# Editing a minibinder against glucose 1-dehydrogenase 2

Target, glucose 1-dehydrogenase 2 from Lentisphaerota (possibly a single domain): MDLSGKKAAVTGAGRRIGSALARAFAARGARLALHYNRSEKGALALLEELGGTRAGHAVFQCDLADLPALRKTAPEFLKDASVLVNNASIFLRRTLGSETSEEAEKQFAINFTAPVELMRIFAACCGESPVIINMLDQGICRPDPASFSYALSKKALADATRAAALQLAPRIRVNGIAPGPVLPPPELPFSTMEKTLRSVPLGKPVSLDDLCAGAVFLAENESMTGAILYIDGGQSLGKPSVS

Starting minibinder, 75 residues: DDDDDFTEEDFYEYAMFLRLPGADESFDEDNNIASLDVTGADEDDKPALLELFLFSKRRAEDSNDDDDDIKFILR

Modelled complex:
Amino acid sequence: MDLSGKKAAVTGAGRRIGSALARAFAARGARLALHYNRSEKGALALLEELGGTRAGHAVFQCDLADLPALRKTAPEFLKDASVLVNNASIFLRRTLGSETSEEAEKQFAINFTAPVELMRIFAACCGESPVIINMLDQGICRPDPASFSYALSKKALADATRAAALQLAPRIRVNGIAPGPVLPPPELPFSTMEKTLRSVPLGKPVSLDDLCAGAVFLAENESMTGAILYIDGGQSLGKPSVS
Amino acid sequence: DDDDDFTEEDFYEYAMFLRLPGADESFDEDNNIASLDVTGADEDDKPALLELFLFSKRRAEDSNDDDDDIKFILR
Repeated sequence: MDLSGKKAAVTGAGRRIGSALARAFAARGARLALHYNRSEKGALALLEELGGTRAGHAVFQCDLADLPALRKTAPEFLKDASVLVNNASIFLRRTLGSETSEEAEKQFAINFTAPVELMRIFAACCGESPVIINMLDQGICRPDPASFSYALSKKALADATRAAALQLAPRIRVNGIAPGPVLPPPELPFSTMEKTLRSVPLGKPVSLDDLCAGAVFLAENESMTGAILYIDGGQSLGKPSVS
Repeated sequence: DDDDDFTEEDFYEYAMFLRLPGADESFDEDNNIASLDVTGADEDDKPALLELFLFSKRRAEDSNDDDDDIKFILR
């Protein structure tokens, strides 16, 4: 699919990965619908950088945990969109024993329920050559001892990606990206970086450019549906063996 | 000056970079308090968890106005 002149909707576009994804689609000539919840300054700065509403871009505020508000906002956010990127998520480091039911509900509401609702609304009002890209996590391939409901919410979205790909074919493609640790904020402490990267076979954080190239590839490749791209430096394979 | 203040969303997002078990980050929206409890973490993991928490504190201090100050509490 040629992205030039198409509309791309990106959730969580006011921050780091979401902003980079939006820039990558704009560089291919797409008009951006930029969702944010609390990152208003980042979303408005990105809107201006891309050329503003005059260039066909727009911002949309919504708390994804508020399903009634989502249903009110999403039709305009998604109207005639060719690309939906479900990027917004929340991470709470909680084990089964340490999480509250309310925290678990919030994890699922933002990471699973809202993306599924957006997929449903997108299917009803999308534009030409529609495709959905769900941002997942490299840890979906195994049990997670540190983040019980977060991990389960991402696994549920991974399964929803494959199920939706089957059910919405041939009209709508649905794919996912399972990233590893993305390039951190500047000057992240060395010991934090070292511990994280020990579990990454390529020994480096995922670059934002490489992650964005993967998203653009999934949007443009009309032969791909139900695919999950691991862009994780091999982290999902486990630690390298030394012998 | 930053384009955006350091918020609860950033606090949790930074935690995601380090997937070590046994620590609990929490944010009290009503009182604007960020907390870290490391009592359940492996001793070998505590330095990295503490460094990430202190990094978040420094980012908040560098980017936020006095009216938006976040109090950082270690438990």

The site spans helices and loops of the target. It is rich in basic residues, including Arg15, Arg38, Lys41, Arg93, Arg94 and Lys195, and also holds the acidic Asp137 and Asp144. Target Phe91, Leu92, Pro184, Pro185 and Leu188 provide nonpolar surface. The binder meets the site mainly through two helices and the loop and strand that follow the first.

All structures and binding effects described here come from computation rather than experiment. Each mutant is made from the incumbent, the best design so far, and compared with it.

## E25D

With E25D, predicted binding is essentially unchanged. Binder Glu25, on the first strand, forms a salt bridge with target Arg93 and a backbone hydrogen bond to Arg94. Aspartate keeps both, so a carboxylate one methylene shorter apparently still reaches. The starting design remains the incumbent.

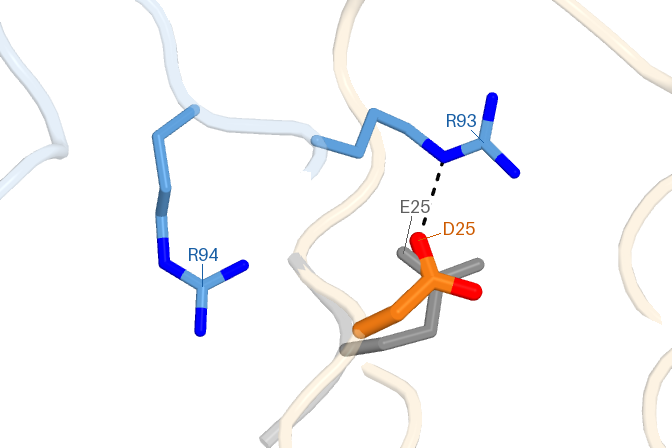
E25D, with the old side chain in gray, the new one in orange, and target Arg93 and Arg94 in blue. Throughout, dashed lines are the polar contacts of just the one model drawn; the description keeps to bonds found in a majority of the models.

## R19W

R19W ranks far worse and is dropped. Binder Arg19, in the loop after the first helix, lies against target Phe91 and pairs with Asp137. Tryptophan is bulky and uncharged, and the mutant cannot be placed confidently on the target. Lost charge pairing, crowding or both may be responsible.

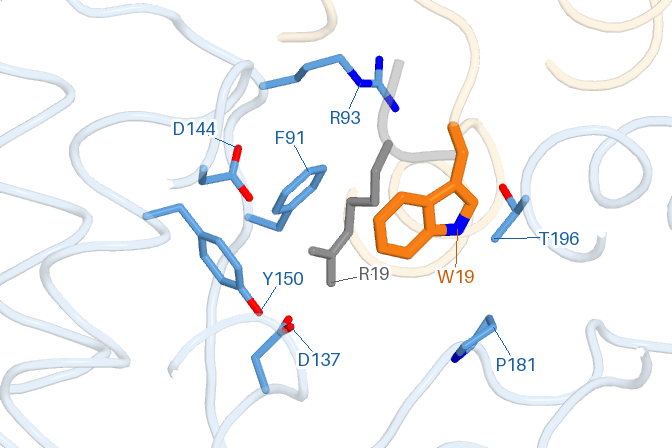
R19W among target residues including Phe91, Asp137, Asp144 and Tyr150.

## Y14F and L20M

Predicted affinity falls sharply when Y14F and L20M are combined. In the incumbent, first-helix Tyr14 touches target Pro185, while loop residue Leu20 rests against target Lys195 and makes a backbone hydrogen bond to Arg93. One edit removes a hydroxyl and the other swaps a branched side chain for a flexible one. With no reliable model of the complex, contacts cannot apportion the loss, and neither edit is kept.

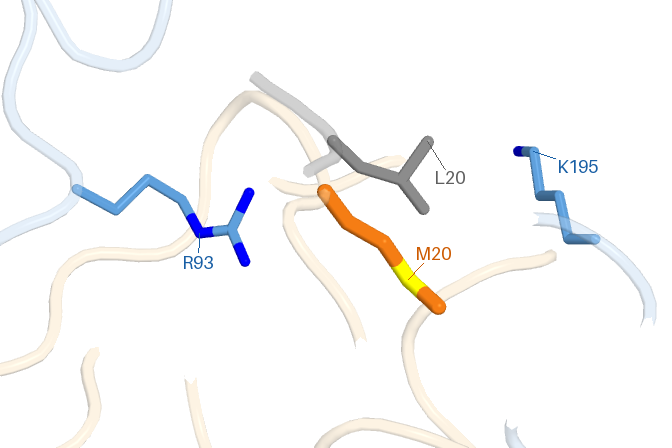
L20M beside target Arg93 and Lys195.

## D24K

The D24K mutant is predicted to bind more tightly and becomes the incumbent. Binder Asp24, on the first strand, lies against target Arg94, and lysine keeps that contact despite bringing two positive charges together. Local charge therefore does not explain the gain. It may come from new hydrogen bonds, from binder Ser26 to target Arg94 and from binder Glu9 to the backbone of target Arg38, although binder Phe55 loses contact with target Pro189.

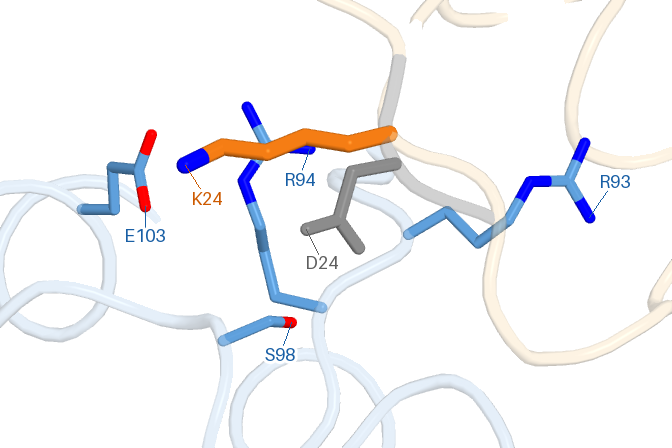
D24K with target Arg93, Arg94, Ser98 and Glu103.

## Y14F

Y14F on its own reduces predicted binding. Phenylalanine touches target Pro185 as tyrosine does, and binder Asp4 even gains a hydrogen bond to the backbone of target Gly42. The hydroxyl seems to help in a way the contacts do not reveal, and Tyr14 stays.

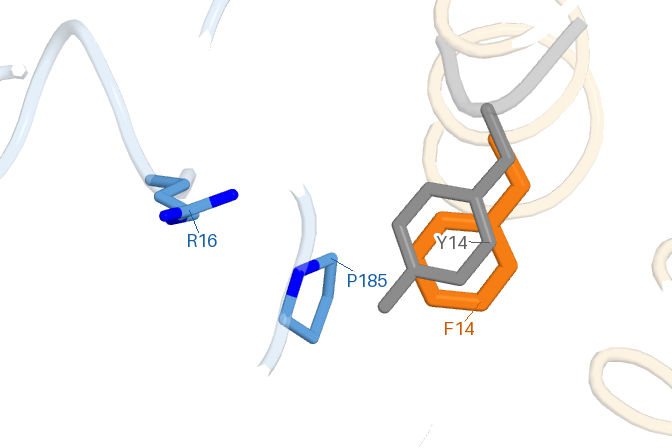
Y14F near target Arg16 and Pro185.

## A23M and D44A

Together, A23M and D44A rank much worse and are discarded. Binder Ala23, in the loop, only grazes target Arg93, and binder Asp44, in the second helix, is equally marginal against target Lys195. The mutant has no dependable placement. Extra bulk in the loop or the loss of an acid near a lysine could matter, but the two effects are not separated.

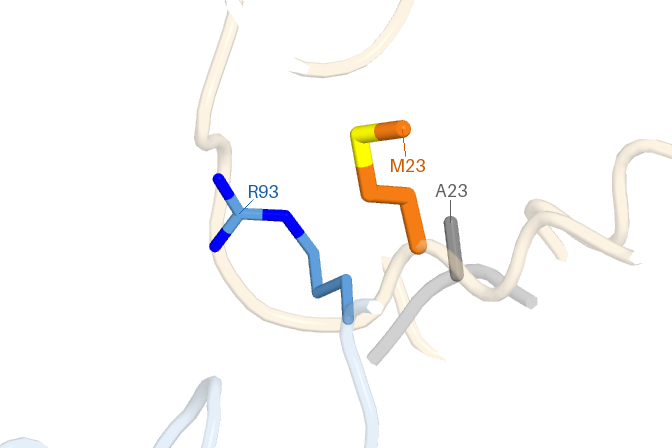
A23M next to target Arg93.

## A15F

Predicted affinity decreases with A15F, so Ala15 is retained. This first-helix alanine sits against target Phe91 and makes a backbone hydrogen bond to Arg93. Phenylalanine keeps the bond but loses the Phe91 contact, suggesting that a ring does not fit where the methyl does. Binder Glu9 also loses its hydrogen bond to target Arg38, and binder Glu29 its salt bridge with target Lys106, while binder Asp44 gains a backbone hydrogen bond to target Lys195.

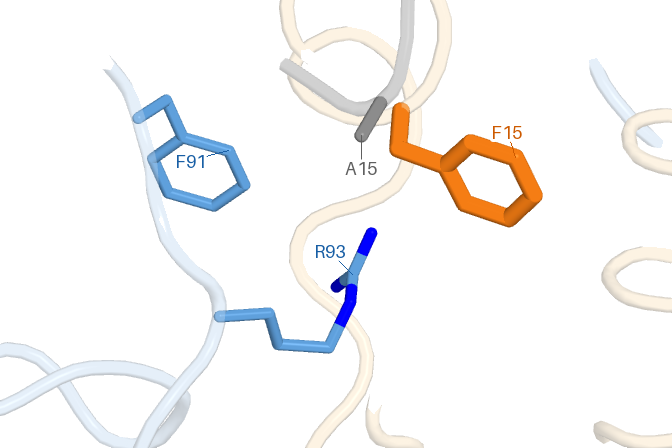
A15F with target Phe91 and Arg93.

## E25N

The E25N mutant is predicted to bind far more weakly and is set aside. Binder Glu25 pairs with target Arg93, whereas the asparagine version yields no trustworthy complex. Asparagine is close in size to the aspartate tolerated earlier, which points to negative charge as the important property here.

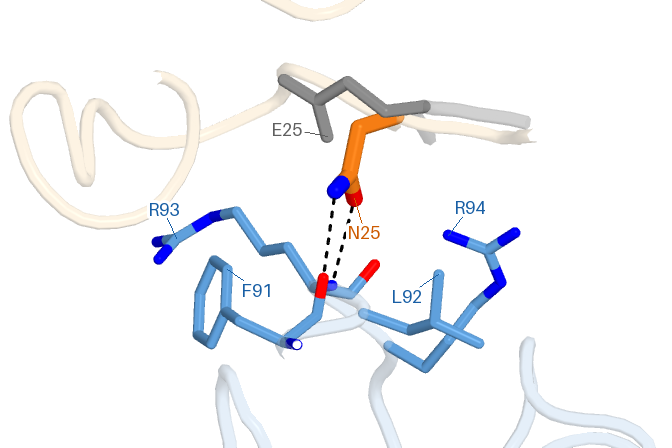
E25N alongside target Phe91, Leu92, Arg93 and Arg94.

## D4K

D4K improves predicted binding and joins D24K in the incumbent. Binder Asp4, in the acidic N-terminal loop, only brushes target Gly14, Lys41 and Gly42, while lysine settles against Gly42. No new salt bridge appears, so the benefit may come from the longer side chain's packing or from less repulsion among the binder's own aspartates.

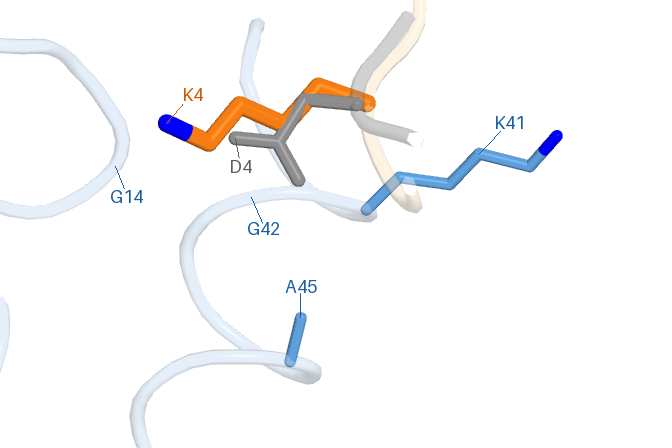
D4K near target Gly14, Lys41, Gly42 and Ala45.

## E9L and R19E

Combining E9L with R19E causes a large fall in predicted affinity, and neither is carried forward. Binder Glu9, in the first helix, forms a salt bridge with target Arg15 and hydrogen bonds to Ser39 and the Arg38 backbone, none of which a leucine side chain can make. Binder Arg19 now pairs with both target Asp137 and Asp144, which would be expected to repel glutamate. The mutant's placement is uncertain, and either edit could account for the loss.

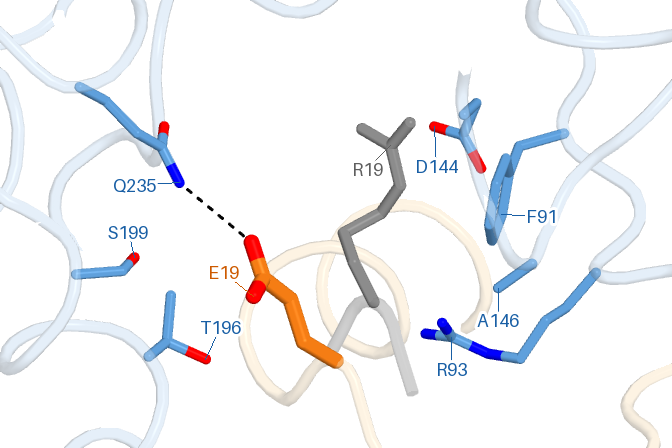
R19E among target residues including Phe91, Arg93, Asp144 and Ala146.

## D10T and L49F

Predicted affinity rises with D10T and L49F, and both enter the incumbent. Binder position 10, in the first helix, makes only glancing contact with target Arg15 before and after. In the second helix, Leu49 scarcely reaches target Arg93, but Phe49 lies against it. Aromatic rings pair well with arginine, making this a plausible source of the gain, though neither edit is tested alone.

Elsewhere, binder Lys4 adds contacts with target Lys41 and Ala45, and binder Glu9 gains a hydrogen bond to target Asn37. Binder Asp5, Tyr14 and Phe17 respectively lose a salt bridge with target Lys41, packing against Pro185 and a backbone hydrogen bond to Thr196.

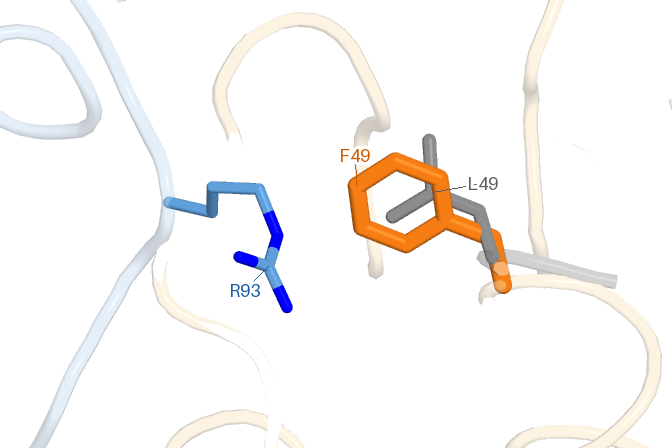
L49F beside target Arg93.

## R19K

R19K leaves predicted binding about the same, so the incumbent keeps arginine. Lysine preserves the contact with target Phe91 and the salt bridge with Asp137, but not the one with Asp144. Binder Asp5 gains a hydrogen bond to the backbone of target Glu40. A long, positive side chain that reaches Asp137 appears sufficient.

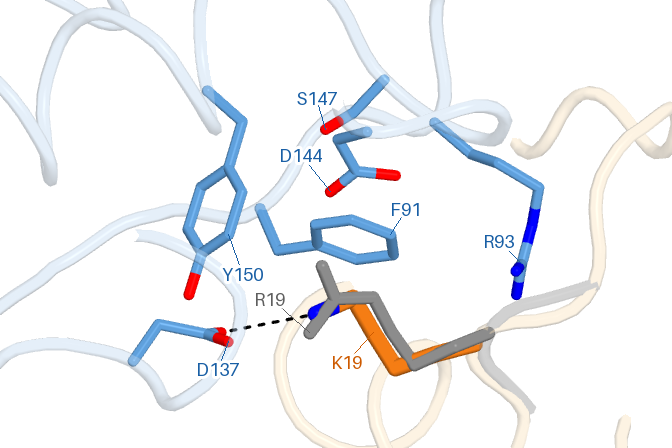
R19K among target residues including Phe91, Asp137 and Asp144.

## F55P

F55P ranks far worse and is not adopted. Binder Phe55, in the second helix, covers target Pro185, Glu187 and Leu188, and no convincing complex emerges with proline. The edit removes both the aromatic surface and a backbone amide hydrogen, so it probably costs packing and may distort the helix.

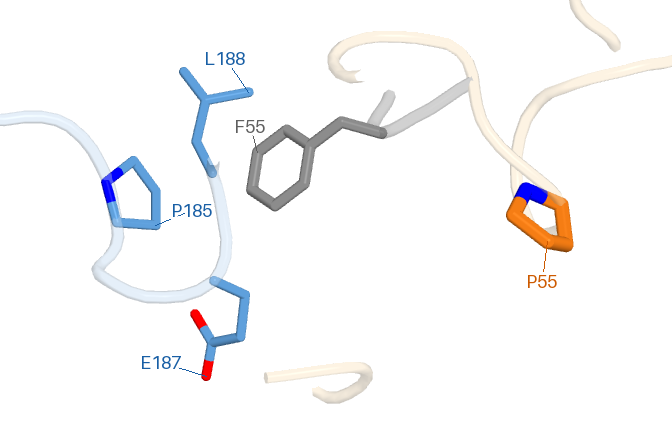
F55P laid onto the incumbent's pose, with target Pro185, Glu187 and Leu188.

## F49Q

Predicted binding is greatly reduced by F49Q, and Phe49 stays. Glutamine replaces the ring lying against target Arg93, and the binder can no longer be positioned with confidence. Since earlier designs tolerate leucine here, nonpolar character seems important, perhaps for the binder's own fold as well as the interface.

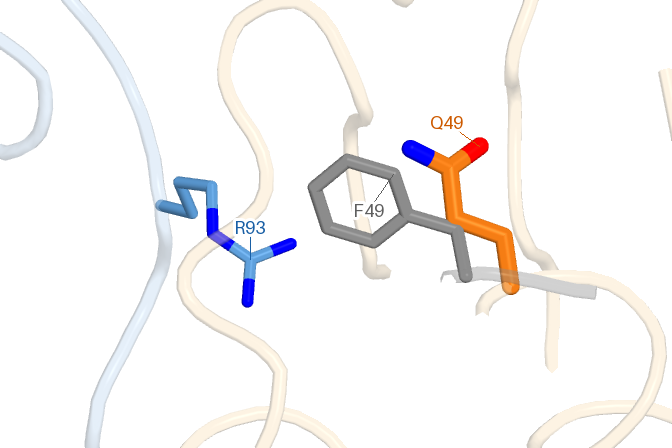
F49Q next to target Arg93.

## F17V and E25D

The mutant carrying F17V and E25D is predicted to bind much more weakly and is dropped. Binder Phe17, at the end of the first helix, presses against target Pro184, Pro185 and Leu188, whereas valine only skims Leu188, Met193 and Thr196. Binder Asp25 retains the salt bridge with target Arg93 and the backbone bond to Arg94. Farther away, binder Lys4 loses its packing against target Lys41 and Gly42, and binder Glu9 its salt bridge with target Arg15. F17V is the likelier cause, since E25D alone is neutral in the starting design.

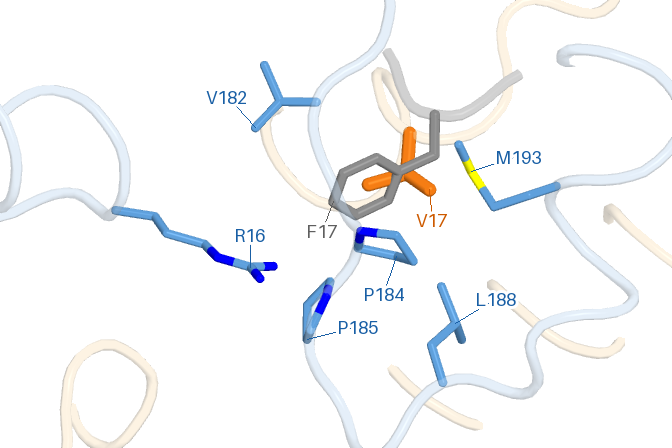
F17V among target residues including Pro184, Pro185, Leu188 and Met193.

## G22W

With G22W, predicted affinity decreases steeply, so glycine is kept. Binder Gly22 makes minimal contact with target Arg93, and the mutant gives no reliable binding geometry. Contacts do not explain this result, but the loop may need glycine's backbone freedom or lack room for tryptophan.

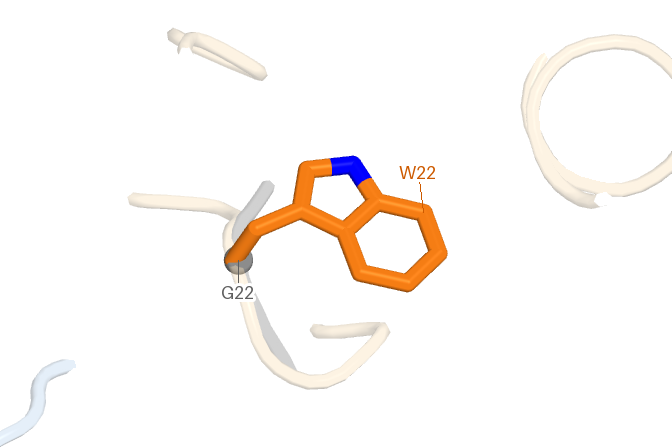
G22W laid onto the incumbent's pose, with no target residue close enough to draw.

## A15M and F55Y

The pairing of A15M and F55Y ranks worse, and the incumbent stands. Binder Met15 keeps the backbone hydrogen bond to target Arg93 but loses the Phe91 contact. Binder Tyr55 retains phenylalanine's contacts and adds target Pro189 and a hydrogen bond to the Pro186 backbone. Binder Phe17 and Glu25 gain hydrogen bonds, while binder Ser26, Leu52 and Arg59 lose interactions with target Arg94, Leu188 and Pro185, respectively. The resemblance to A15F suggests that bulk at position 15 is costly, although F55Y may also contribute.

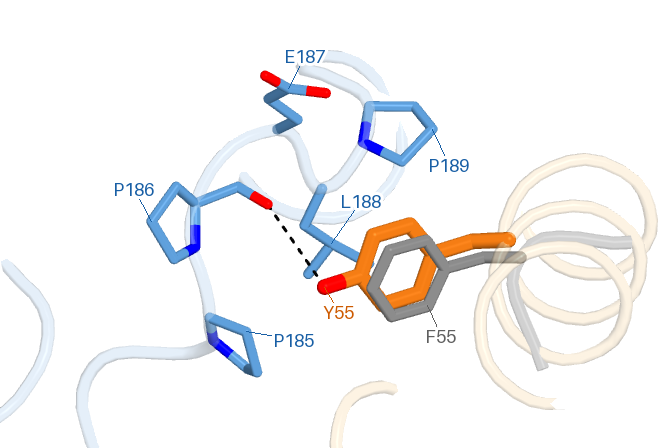
F55Y with target Pro185, Pro186, Glu187, Leu188 and Pro189.

## The final design: D4K, D10T, D24K and L49F

The best design overall carries these four edits. It ranks far better than the start, and its interface is modelled with confidence.

Final sequence: DDDKDFTEETFYEYAMFLRLPGAKESFDEDNNIASLDVTGADEDDKPAFLELFLFSKRRAEDSNDDDDDIKFILR

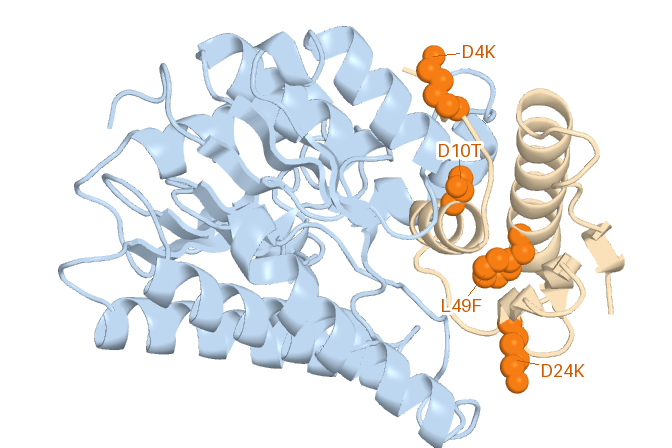
The whole final complex, with the target in pale blue, the binder in pale orange and side chains that differ from the start as orange spheres.

## What this target wants from a binder

The predictions favor a binder that surrounds target Arg93, with backbone hydrogen bonds from binder positions 15, 18 and 20, a carboxylate at 25 and a nonpolar, probably aromatic, side chain at 49. Binder position 19 does best with arginine or lysine facing target Asp137, and position 15 with a small alanine against target Phe91.

Around target Pro185 and Leu188, the models favor aromatic rings at binder positions 17 and 55. Binder Glu9 supplies a polar network with target Arg15, Asn37, Arg38 and Ser39, though its contribution is not isolated. Lysine is preferred over aspartate at binder positions 4 and 24, so a basic site does not call for acids everywhere.

The predictions argue against removing the binder's charge at 19 or 25, enlarging Ala15 or Gly22, shrinking Phe17, removing the Tyr14 hydroxyl, making position 49 polar or putting proline at 55.